The target is a Panacea domain-containing protein from Bacteroides, possibly a single domain of it: MKTPIEINKIKAVILYILQESGGTLDLITLFKKMYFSQKLYLARYGRIIFNDSFRAKRRGPVPSFTYHSFKCIFNNIENISEDVKNFDSSFKLYVTDGIKYVEADDVPNMKEIARMEQKTIQEILSQTKHLTPDELSERSHDSAWESANKRAKNDPTDDYISIVNMAKAGGATHNVINYIHQSQQMEAFCAG

The starting design is an 81-residue minibinder: MDFLEALRNIKNSDPEELLDPLIKYFQQMLSLNHPDDDDYDDYKREFSTLIDRFLRRAKKYLSEEELERFREAARRYIEEQ

In silico complex, binder last:
Amino acid sequence: MKTPIEINKIKAVILYILQESGGTLDLITLFKKMYFSQKLYLARYGRIIFNDSFRAKRRGPVPSFTYHSFKCIFNNIENISEDVKNFDSSFKLYVTDGIKYVEADDVPNMKEIARMEQKTIQEILSQTKHLTPDELSERSHDSAWESANKRAKNDPTDDYISIVNMAKAGGATHNVINYIHQSQQMEAFCAG
Amino acid sequence: MDFLEALRNIKNSDPEELLDPLIKYFQQMLSLNHPDDDDYDDYKREFSTLIDRFLRRAKKYLSEEELERFREAARRYIEEQ
């Protein structure tokens, strides 16, 4: 279960991606740009931008909380949690010609997004500006996705993409990988 | 790494030695993230929060005297940063 702080960060990042992309994206394009931004940031700095776990799906990595929240609207779920309602209220979600779209209905809270996080997101947006949803999907089938997808063949609920593998797929050095391992160890100790 | 080893040998460690792997972690975080002057205070606050979380877990393993020695060492380090 995610905290309000975590949810607010995810929302700010999505609204920022949408703002910098003209206000609206199809769902596949949004999710892959989120994934590539997180992967690049992990590979460079050993930290995540936002705390949404990615799952290995057929068309590539999917941010679990974000996708769940948007599905509640697309599928007309009537009894959704207050956290999901508040999250979804910042977006217009619609289908046109069988394609699902997300439109910003709020302004990103830029205080939530560090300067280097913004630069990483902008770099990804620039690199992927002319790619179609199919091209983005294909590129997202990286080594981190492949590892999670292999596990999912044995246990379909075990399809989460590890942040260590995501960093490796993004080209992280052994120093960055070691830092990520230390971070995970610190979190495990402190979680008591 | 050194931190996990210190935890395994917590009865045999000086409490100040538990700070060393936390400092190493903080310095590695700074080295990888290259904070400017405005961001640096945010990282210091993050480290202070980590110290507080560590102490809450470590109080199960340390005496009150050892906890106080650790707190004082951590406070001095953070003030010097």

The site is a mostly helical stretch of the target from Asn175 to Gly192, together with Tyr45, Arg47, Arg115 and Met116. These, and all other residues numbered above 81, are the target's; every substitution is in the binder. Its three helices offer hydrophobic side chains to Tyr179, Met186 and Phe189, and charged ones to Arg47 and Glu187. All structures here are computer models, and every binding outcome is a prediction drawn from them.

Determine whether predicted binding rises after p.Met29Tyr + p.Leu50Val. No, it falls sharply, and no reliable complex emerges. In the starting design, Met29 in helix 2 lies against Tyr179, and Leu50 in helix 3 against Met186. A rigid ring or a shorter, branched side chain may fit these surfaces poorly, but either could be responsible.

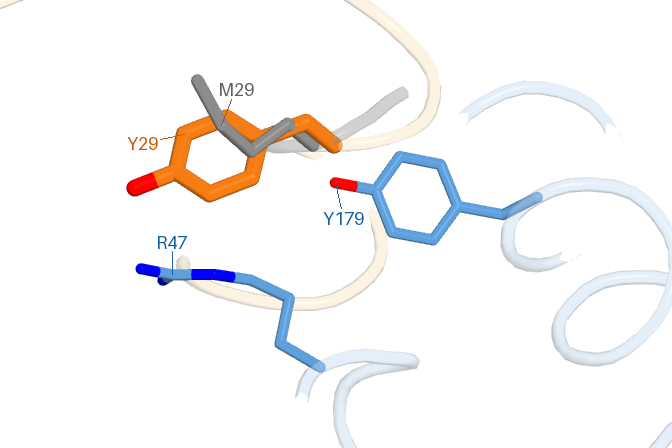
Position 29 in p.Met29Tyr near target Arg47 and Tyr179, with the old side chain gray, the new one orange and target residues blue. Here and below, any dashes link polar atoms that lie close in one sampled model; the discussion ignores those that don't recur across predictions.

True or false: p.Leu4Thr + p.Leu7Ile would cost the binder some predicted binding. False; it gains binding. In helix 1, Leu4 has no stable target contact, whereas the hydroxyl-bearing Thr4 hydrogen-bonds to Gln185. Ile7 keeps Leu7's contact with Phe189. The new bond is a plausible cause, though untested alone. This mutant becomes the current lead.

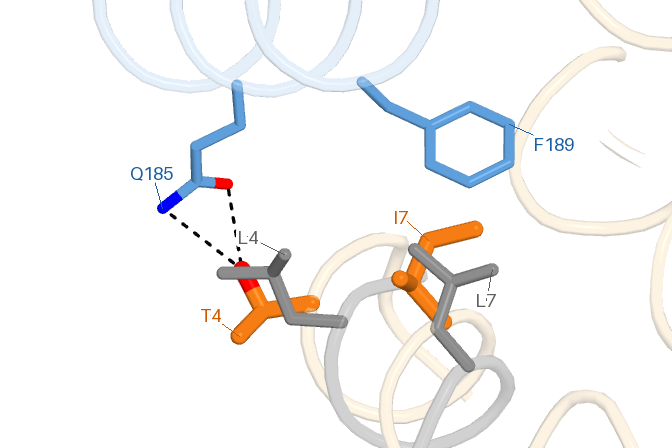
The p.Leu4Thr + p.Leu7Ile substitutions beside target Gln185 and Phe189.

Compared with the current lead, does p.Phe3Tyr + p.Leu32Met + p.Arg53Asn improve predicted binding? No, binding declines steeply, with no dependable placement on the target. In the lead, Phe3 touches Gln185, Met186 and Phe189, Leu32 touches Val176 and Tyr179, and Arg53 forms a salt bridge with Glu187 while resting on Cys190. Short, neutral asparagine cannot replace that bridge, which is one possible explanation.

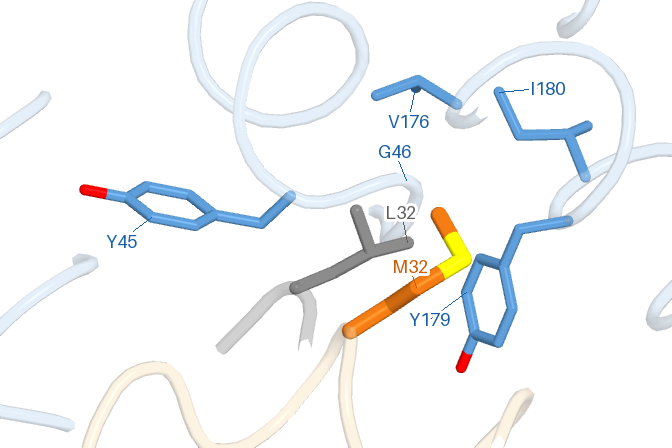
The p.Leu32Met substitution, overlaid on the earlier pose, near target Tyr45, Gly46, Val176, Tyr179 and Ile180.

Pick the word for the predicted binding of p.Phe3Thr + p.Thr4His + p.Glu46Gln: stronger or weaker? Weaker. Thr3 hydrogen-bonds to Gln182 and keeps Met186 but loses Gln185 and Phe189, while His4 preserves the bond to Gln185. Neutral Gln46 forfeits helix 3's salt bridge with Arg47. The binder's Asp36 also loses its bridge to Arg115, and Tyr25 leaves Met186. Lost charge pairing and packing may both contribute.

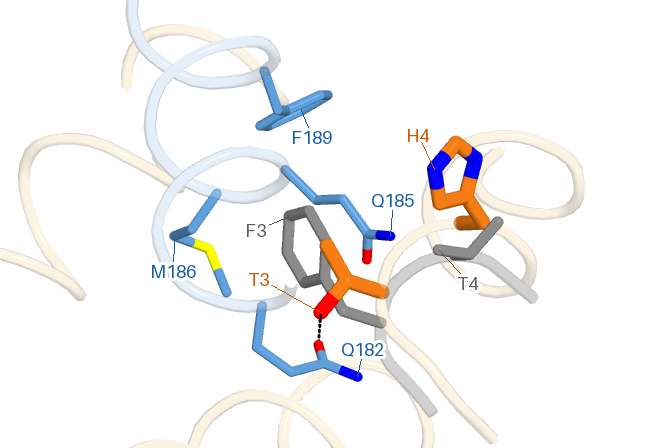
The p.Phe3Thr + p.Thr4His substitutions near target Gln182, Gln185, Met186 and Phe189.

Does p.Phe3Leu + p.Phe54Met + p.Ala58Leu make a better binder in the model? No, it is about the same. Leu3 retains only Met186. In helix 3, Met54 keeps Phe189 and adds Cys190, and Leu58 meets Phe189, which alanine only grazes. Hydrophobic contact seems to be redistributed without net gain, and the lead stands.

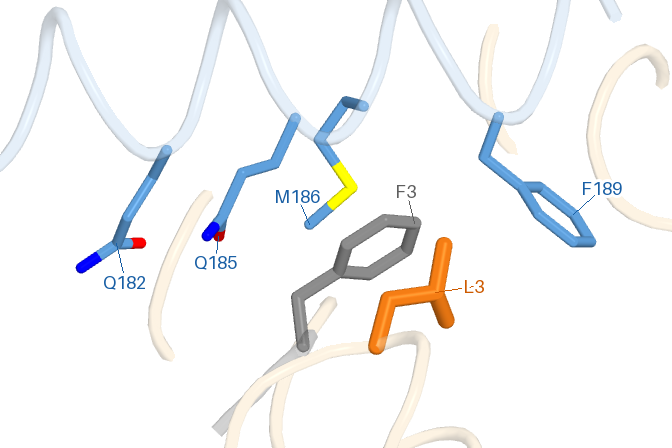
The p.Phe3Leu substitution near target Gln182, Gln185, Met186 and Phe189.

In the model, does p.Gln28Met + p.His34Gly tighten or loosen the complex? It loosens it. Met28 in helix 2 still lies on Tyr179, but lacks the amide with which glutamine bonds to the backbone of Asn175. Loop position 34 has no stable target contact either way, and Leu32 gains Tyr45. The missing bond may matter, as may glycine's flexibility.

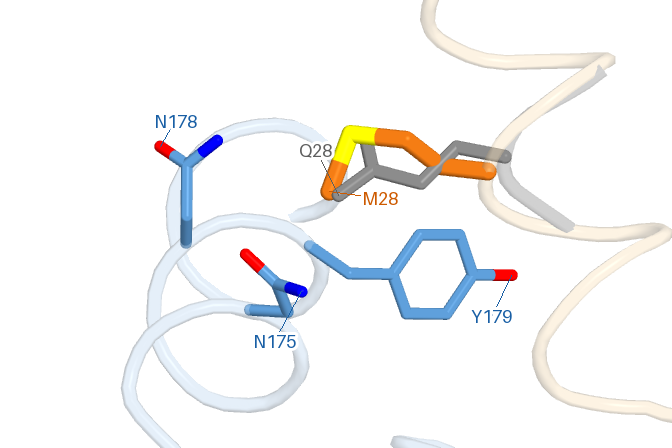
The p.Gln28Met substitution near target Asn175, Asn178 and Tyr179.

Determine whether predicted binding rises after p.Tyr25Lys + p.Ala58Phe. No, it falls. Tyr25 in helix 2 spans Tyr179, Gln182, Ser183 and Met186. Lysine keeps much of this, including a hydrogen bond to Ser183, but loses Gln182 and the bond to Tyr179. Phe58 reaches Phe189, and Phe54 adds Met186 and Cys190. A ring may suit this uncharged patch better than a flexible cation.

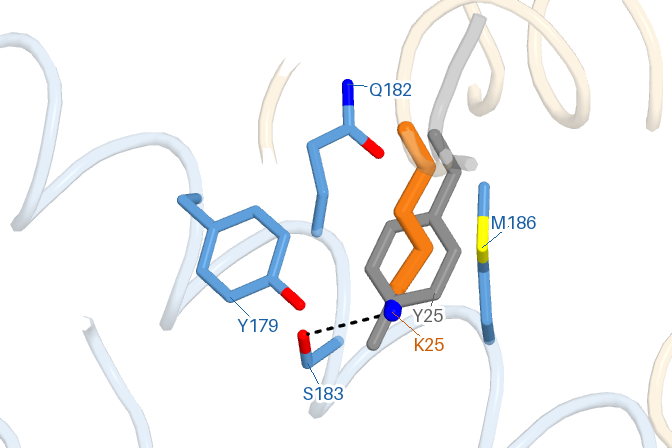
The p.Tyr25Lys substitution near target Tyr179, Gln182, Ser183 and Met186.

True or false: p.Leu22Tyr + p.Leu50Gln + p.Arg53Asp would cost predicted binding. True, much is lost, and the model finds no convincing arrangement. In the lead, Leu22 in helix 2 contacts Met186, and Leu50 brushes Met186 and Cys190. Both become more polar, while Asp53 could repel Glu187, which arginine attracts.

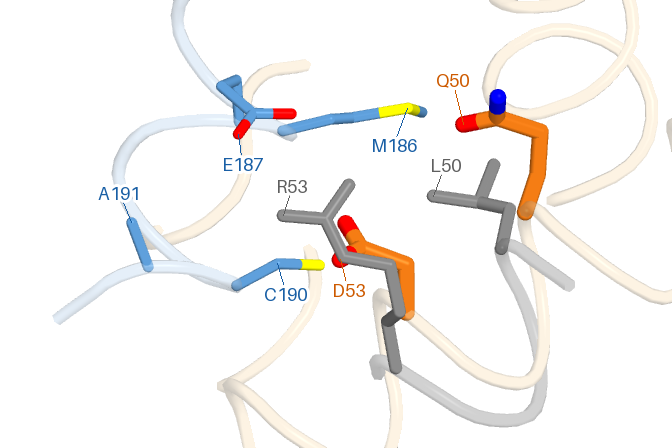
The p.Leu50Gln + p.Arg53Asp substitutions, overlaid on the earlier pose, near target Met186, Glu187, Cys190 and Ala191.

Against the current lead, is predicted binding improved by p.Met29Phe + p.Leu50Ile + p.Arg57Phe? No, it declines greatly, leaving no trustworthy pose. In the lead, Arg57 in helix 3 lies along Phe189, Cys190 and Gly192, bonding to the backbone of Phe189 and Gly192; phenylalanine's ring cannot make those bonds. The mutant also again pairs a ring at 29 with a beta-branched residue at 50, so the cause is unresolved.

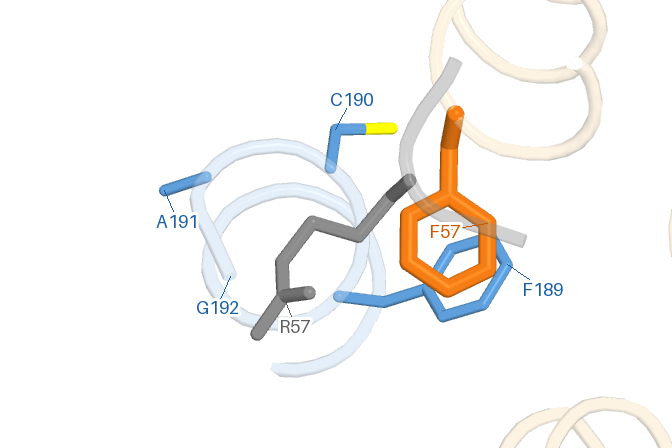
The p.Arg57Phe substitution near target Phe189, Cys190, Ala191 and Gly192.

Is p.Arg53Ile + p.Arg57Val predicted to bind more strongly or more weakly? Far more weakly, without a credible complex. These short hydrophobic side chains can supply neither the bridge to Glu187 nor the backbone bonds at the target's C-terminus. At least one of these helix 3 positions appears to need reach and polarity.

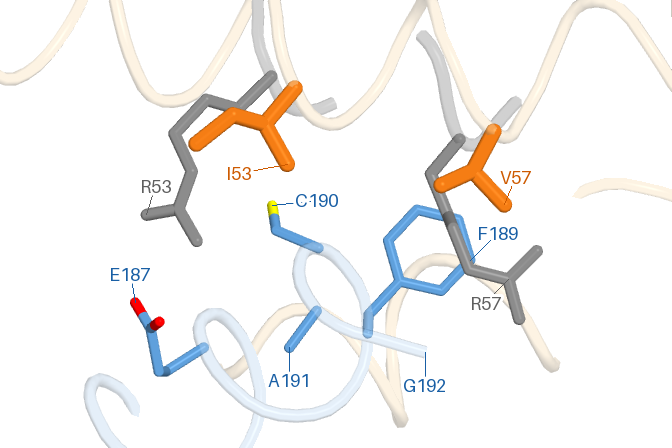
The p.Arg53Ile + p.Arg57Val substitutions, overlaid on the earlier pose, near target Glu187, Phe189, Cys190, Ala191 and Gly192.

Does p.Leu50Gln + p.Arg53Asp make a better predicted binder? No, a much worse one, again without a reliable pose. Leu22 is intact this time, so this pair suffices for the collapse. Since Leu50 touches the target only lightly, reversing the charge opposite Glu187 is the likelier cause.

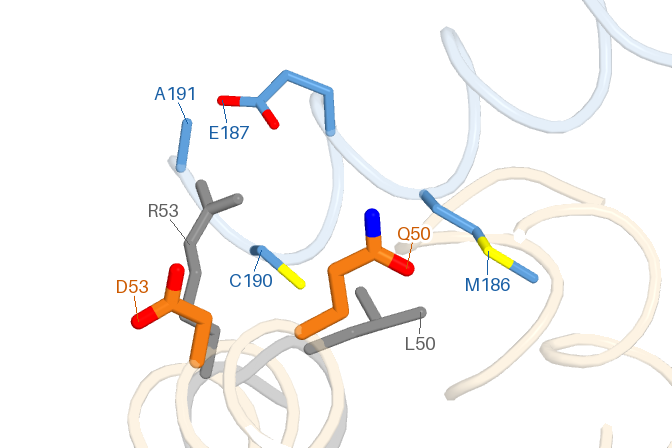
The p.Leu50Gln + p.Arg53Asp pair, overlaid on the earlier pose, beside target Met186, Glu187, Cys190 and Ala191.

Does p.Phe3Trp + p.Tyr25Phe + p.Tyr61Asn tighten or loosen the modelled complex? Neither; it holds about as well, and the lead stays. Trp3 keeps Met186 and Phe189, Asn61 in helix 3 gives up Phe189, and the backbone of Met1 bonds to Gln185. Phe25 loses tyrosine's hydrogen bonds and Met186 but still covers Tyr179, Gln182 and Ser183, suggesting the hydroxyl is dispensable here.

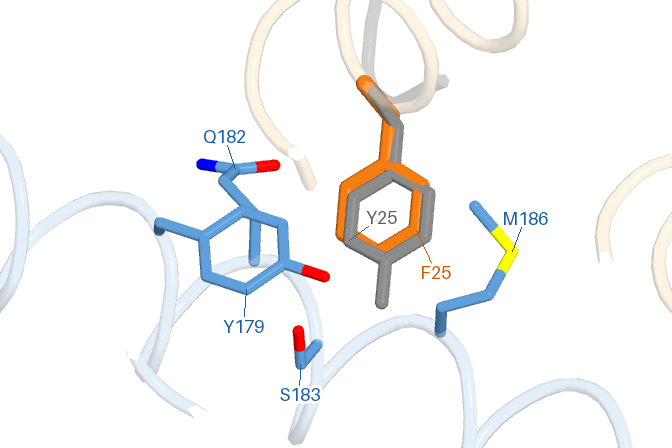
The p.Tyr25Phe substitution near target Tyr179, Gln182, Ser183 and Met186.

Determine whether predicted binding rises after p.Tyr25Arg + p.Leu50Ala. No, it falls. Like lysine, Arg25 keeps the Ser183 bond but loses Gln182 and the bond to Tyr179. Ala50 contacts Met186, while Phe3 trades Gln185 and Phe189 for Gln182. The pattern fits a preference for a ring at 25, although no substitution there is tested alone.

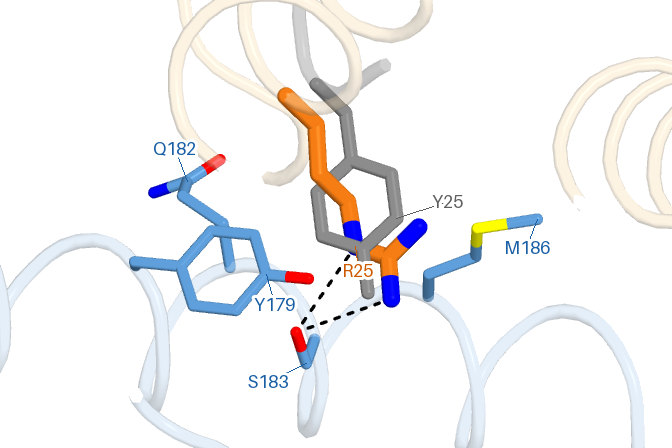
The p.Tyr25Arg substitution near target Tyr179, Gln182, Ser183 and Met186.

True or false: p.Leu32Ile + p.Glu46Trp + p.Phe54Leu would cost predicted binding. True, binding is lost. Ile32 in helix 2 adds Tyr45 and Asn175, Leu54 adds Cys190, and Gln28 and Asn33 gain hydrogen bonds. However, Trp46 only skims Tyr179 and cannot form the Arg47 salt bridge, and Phe3 leaves Gln185 and Phe189. These losses apparently outweigh the gains.

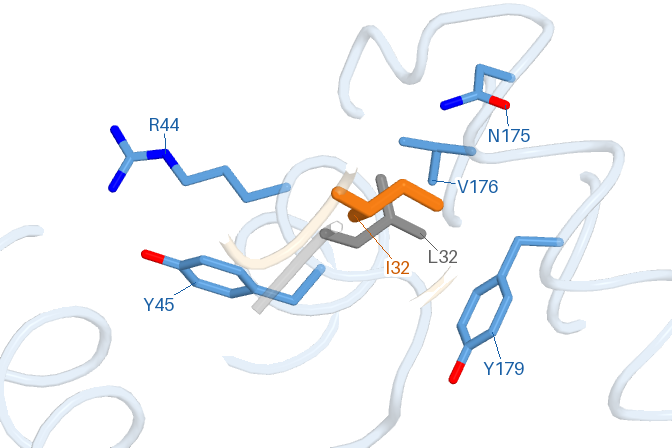
The p.Leu32Ile substitution near target Arg44, Tyr45, Asn175, Val176 and Tyr179.

Compared with the current lead, does p.Pro21Ala + p.Phe54Val + p.Arg57Lys improve predicted binding? Yes, binding improves. Ala21 loses proline's faint touch on Met186, Val54 only grazes Phe189 and Cys190, and Lys57 keeps arginine's packing without its backbone bonds. These changes alone hardly explain a gain. Alanine may steady helix 2, and binder residues 2 to 4 newly engage Gln182, partly through backbone hydrogen bonds. This mutant becomes the current lead.

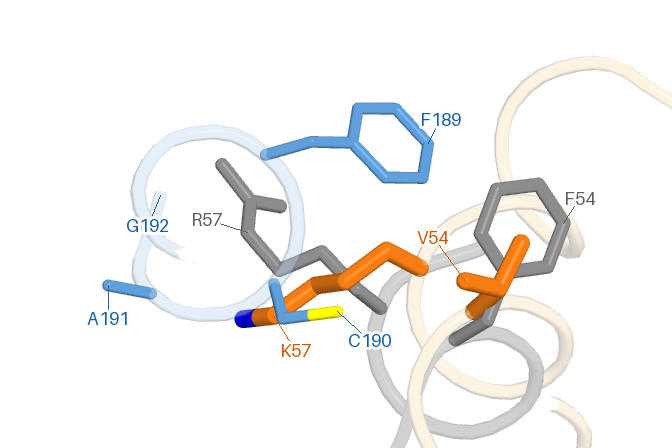
The p.Phe54Val + p.Arg57Lys substitutions near target Phe189, Cys190, Ala191 and Gly192.

Choose the word for the predicted binding of p.Phe3Ile + p.Asn33Arg + p.Tyr43Arg: stronger or weaker? Stronger. Ile3 rests on Gln182 and Met186, giving up Gln185 and Phe189, and the recent bonds to Gln182 disappear. Arg33 loses asparagine's hold on Tyr45 and sits near the like-charged Arg47, while Arg43 has no stable contact. The benefit may be indirect, since loop residues His34 and Asp37 now meet Met116 and Val54 meets Met186. All these substitutions pass into the current lead.

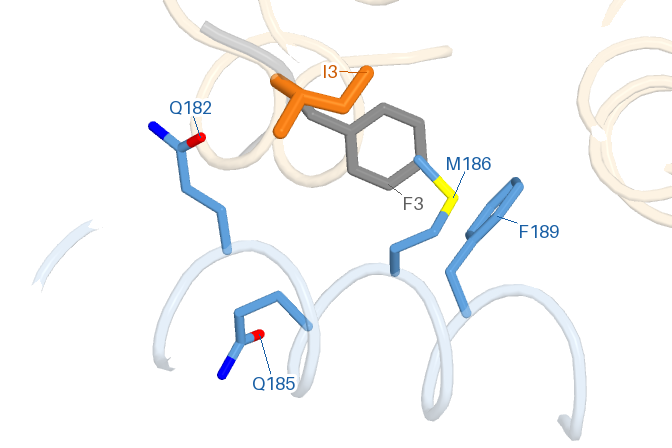
The p.Phe3Ile substitution near target Gln182, Gln185, Met186 and Phe189.

Does p.His34Gly + p.Asp37Glu + p.Lys57Arg make a better predicted binder? No, it is much the same, so the lead is kept. Gly34 loses most of its contact with Met116. Glu37 exchanges bonds to the backbone of Arg115 and Met116 for a salt bridge with Arg47. Arg57 matches the lead's lysine, including a bond to Gly192, though Lys60 loses its own. The changes seem to balance.

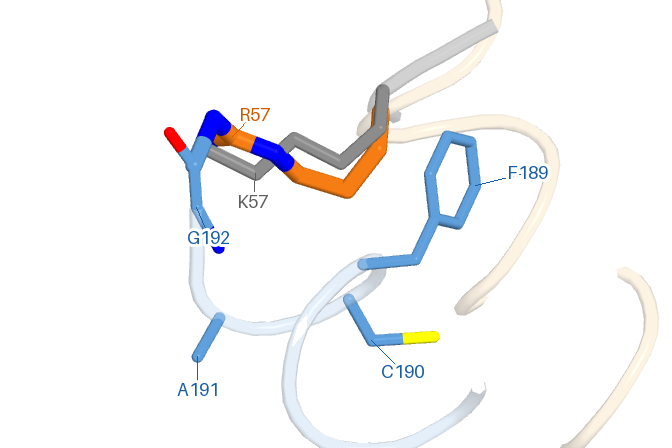
The p.Lys57Arg substitution near target Phe189, Cys190, Ala191 and Gly192.

In the model, does p.Gln28Met + p.His34Gly + p.Arg43Leu tighten or loosen the complex? It loosens it greatly. Met28 loses the Asn175 bond, Gly34 leaves Met116, Leu43 only brushes Arg47, and Lys60 releases Gly192. Regained contacts from Leu22, Tyr25 and Glu46 do not compensate. Because Gly34 is tolerated in the previous mutant, suspicion falls on Met28, though Leu43 may contribute.

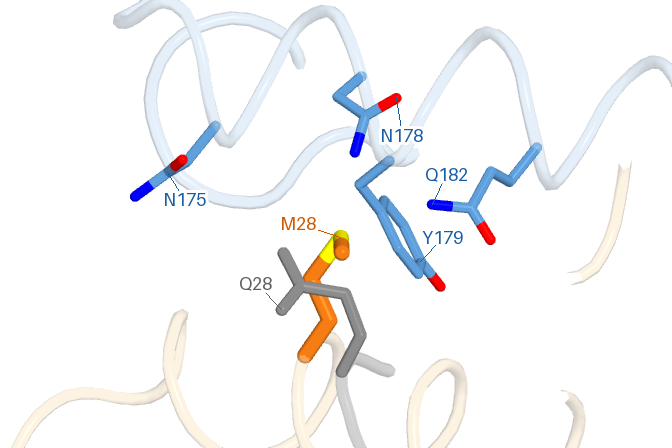
The p.Gln28Met substitution near target Asn175, Asn178, Tyr179 and Gln182.

The best design overall carries p.Phe3Ile + p.Leu4Thr + p.Leu7Ile + p.Pro21Ala + p.Asn33Arg + p.Tyr43Arg + p.Phe54Val + p.Arg57Lys. It is predicted to bind far better than the start, with a confidently modelled interface: MDITEAIRNIKNSDPEELLDALIKYFQQMLSLRHPDDDDYDDRKREFSTLIDRVLRKAKKYLSEEELERFREAARRYIEEQ

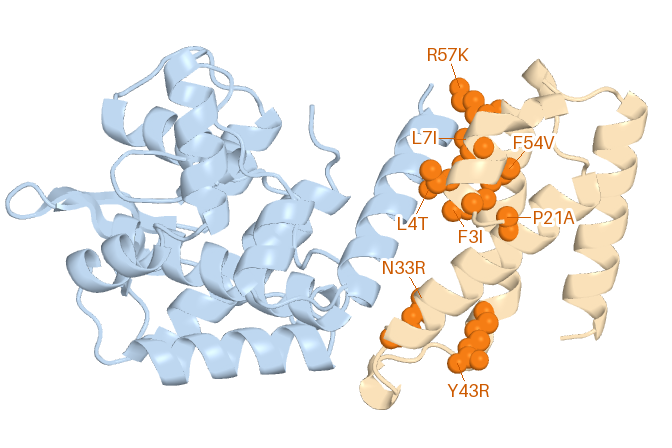
The final complex, with the target pale blue, the binder pale orange and side chains that differ from the start as orange spheres.

The predictions favor a hydrophobic face with polar anchors at its edges, although grouped substitutions make each position's role an inference. Binder Ile3, Leu50 and Val54 cover the target's Met186, Ile7 and Ile10 meet Phe189, and Met29 and Leu32 lie on Tyr179. Positions 3 and 54 accept hydrophobic side chains of varied size, while position 25 does best with an aromatic ring.

At the edges, the models favor Arg53 opposite Glu187, lysine or arginine at 57 beside Gly192, Gln28 bonding to Asn175, and a loop that reaches Met116. They argue against replacing Arg53, putting a hydrophobic residue at 57 or methionine at 28, placing a positive charge at 25, or combining a ring at 29 with a beta-branched residue at 50.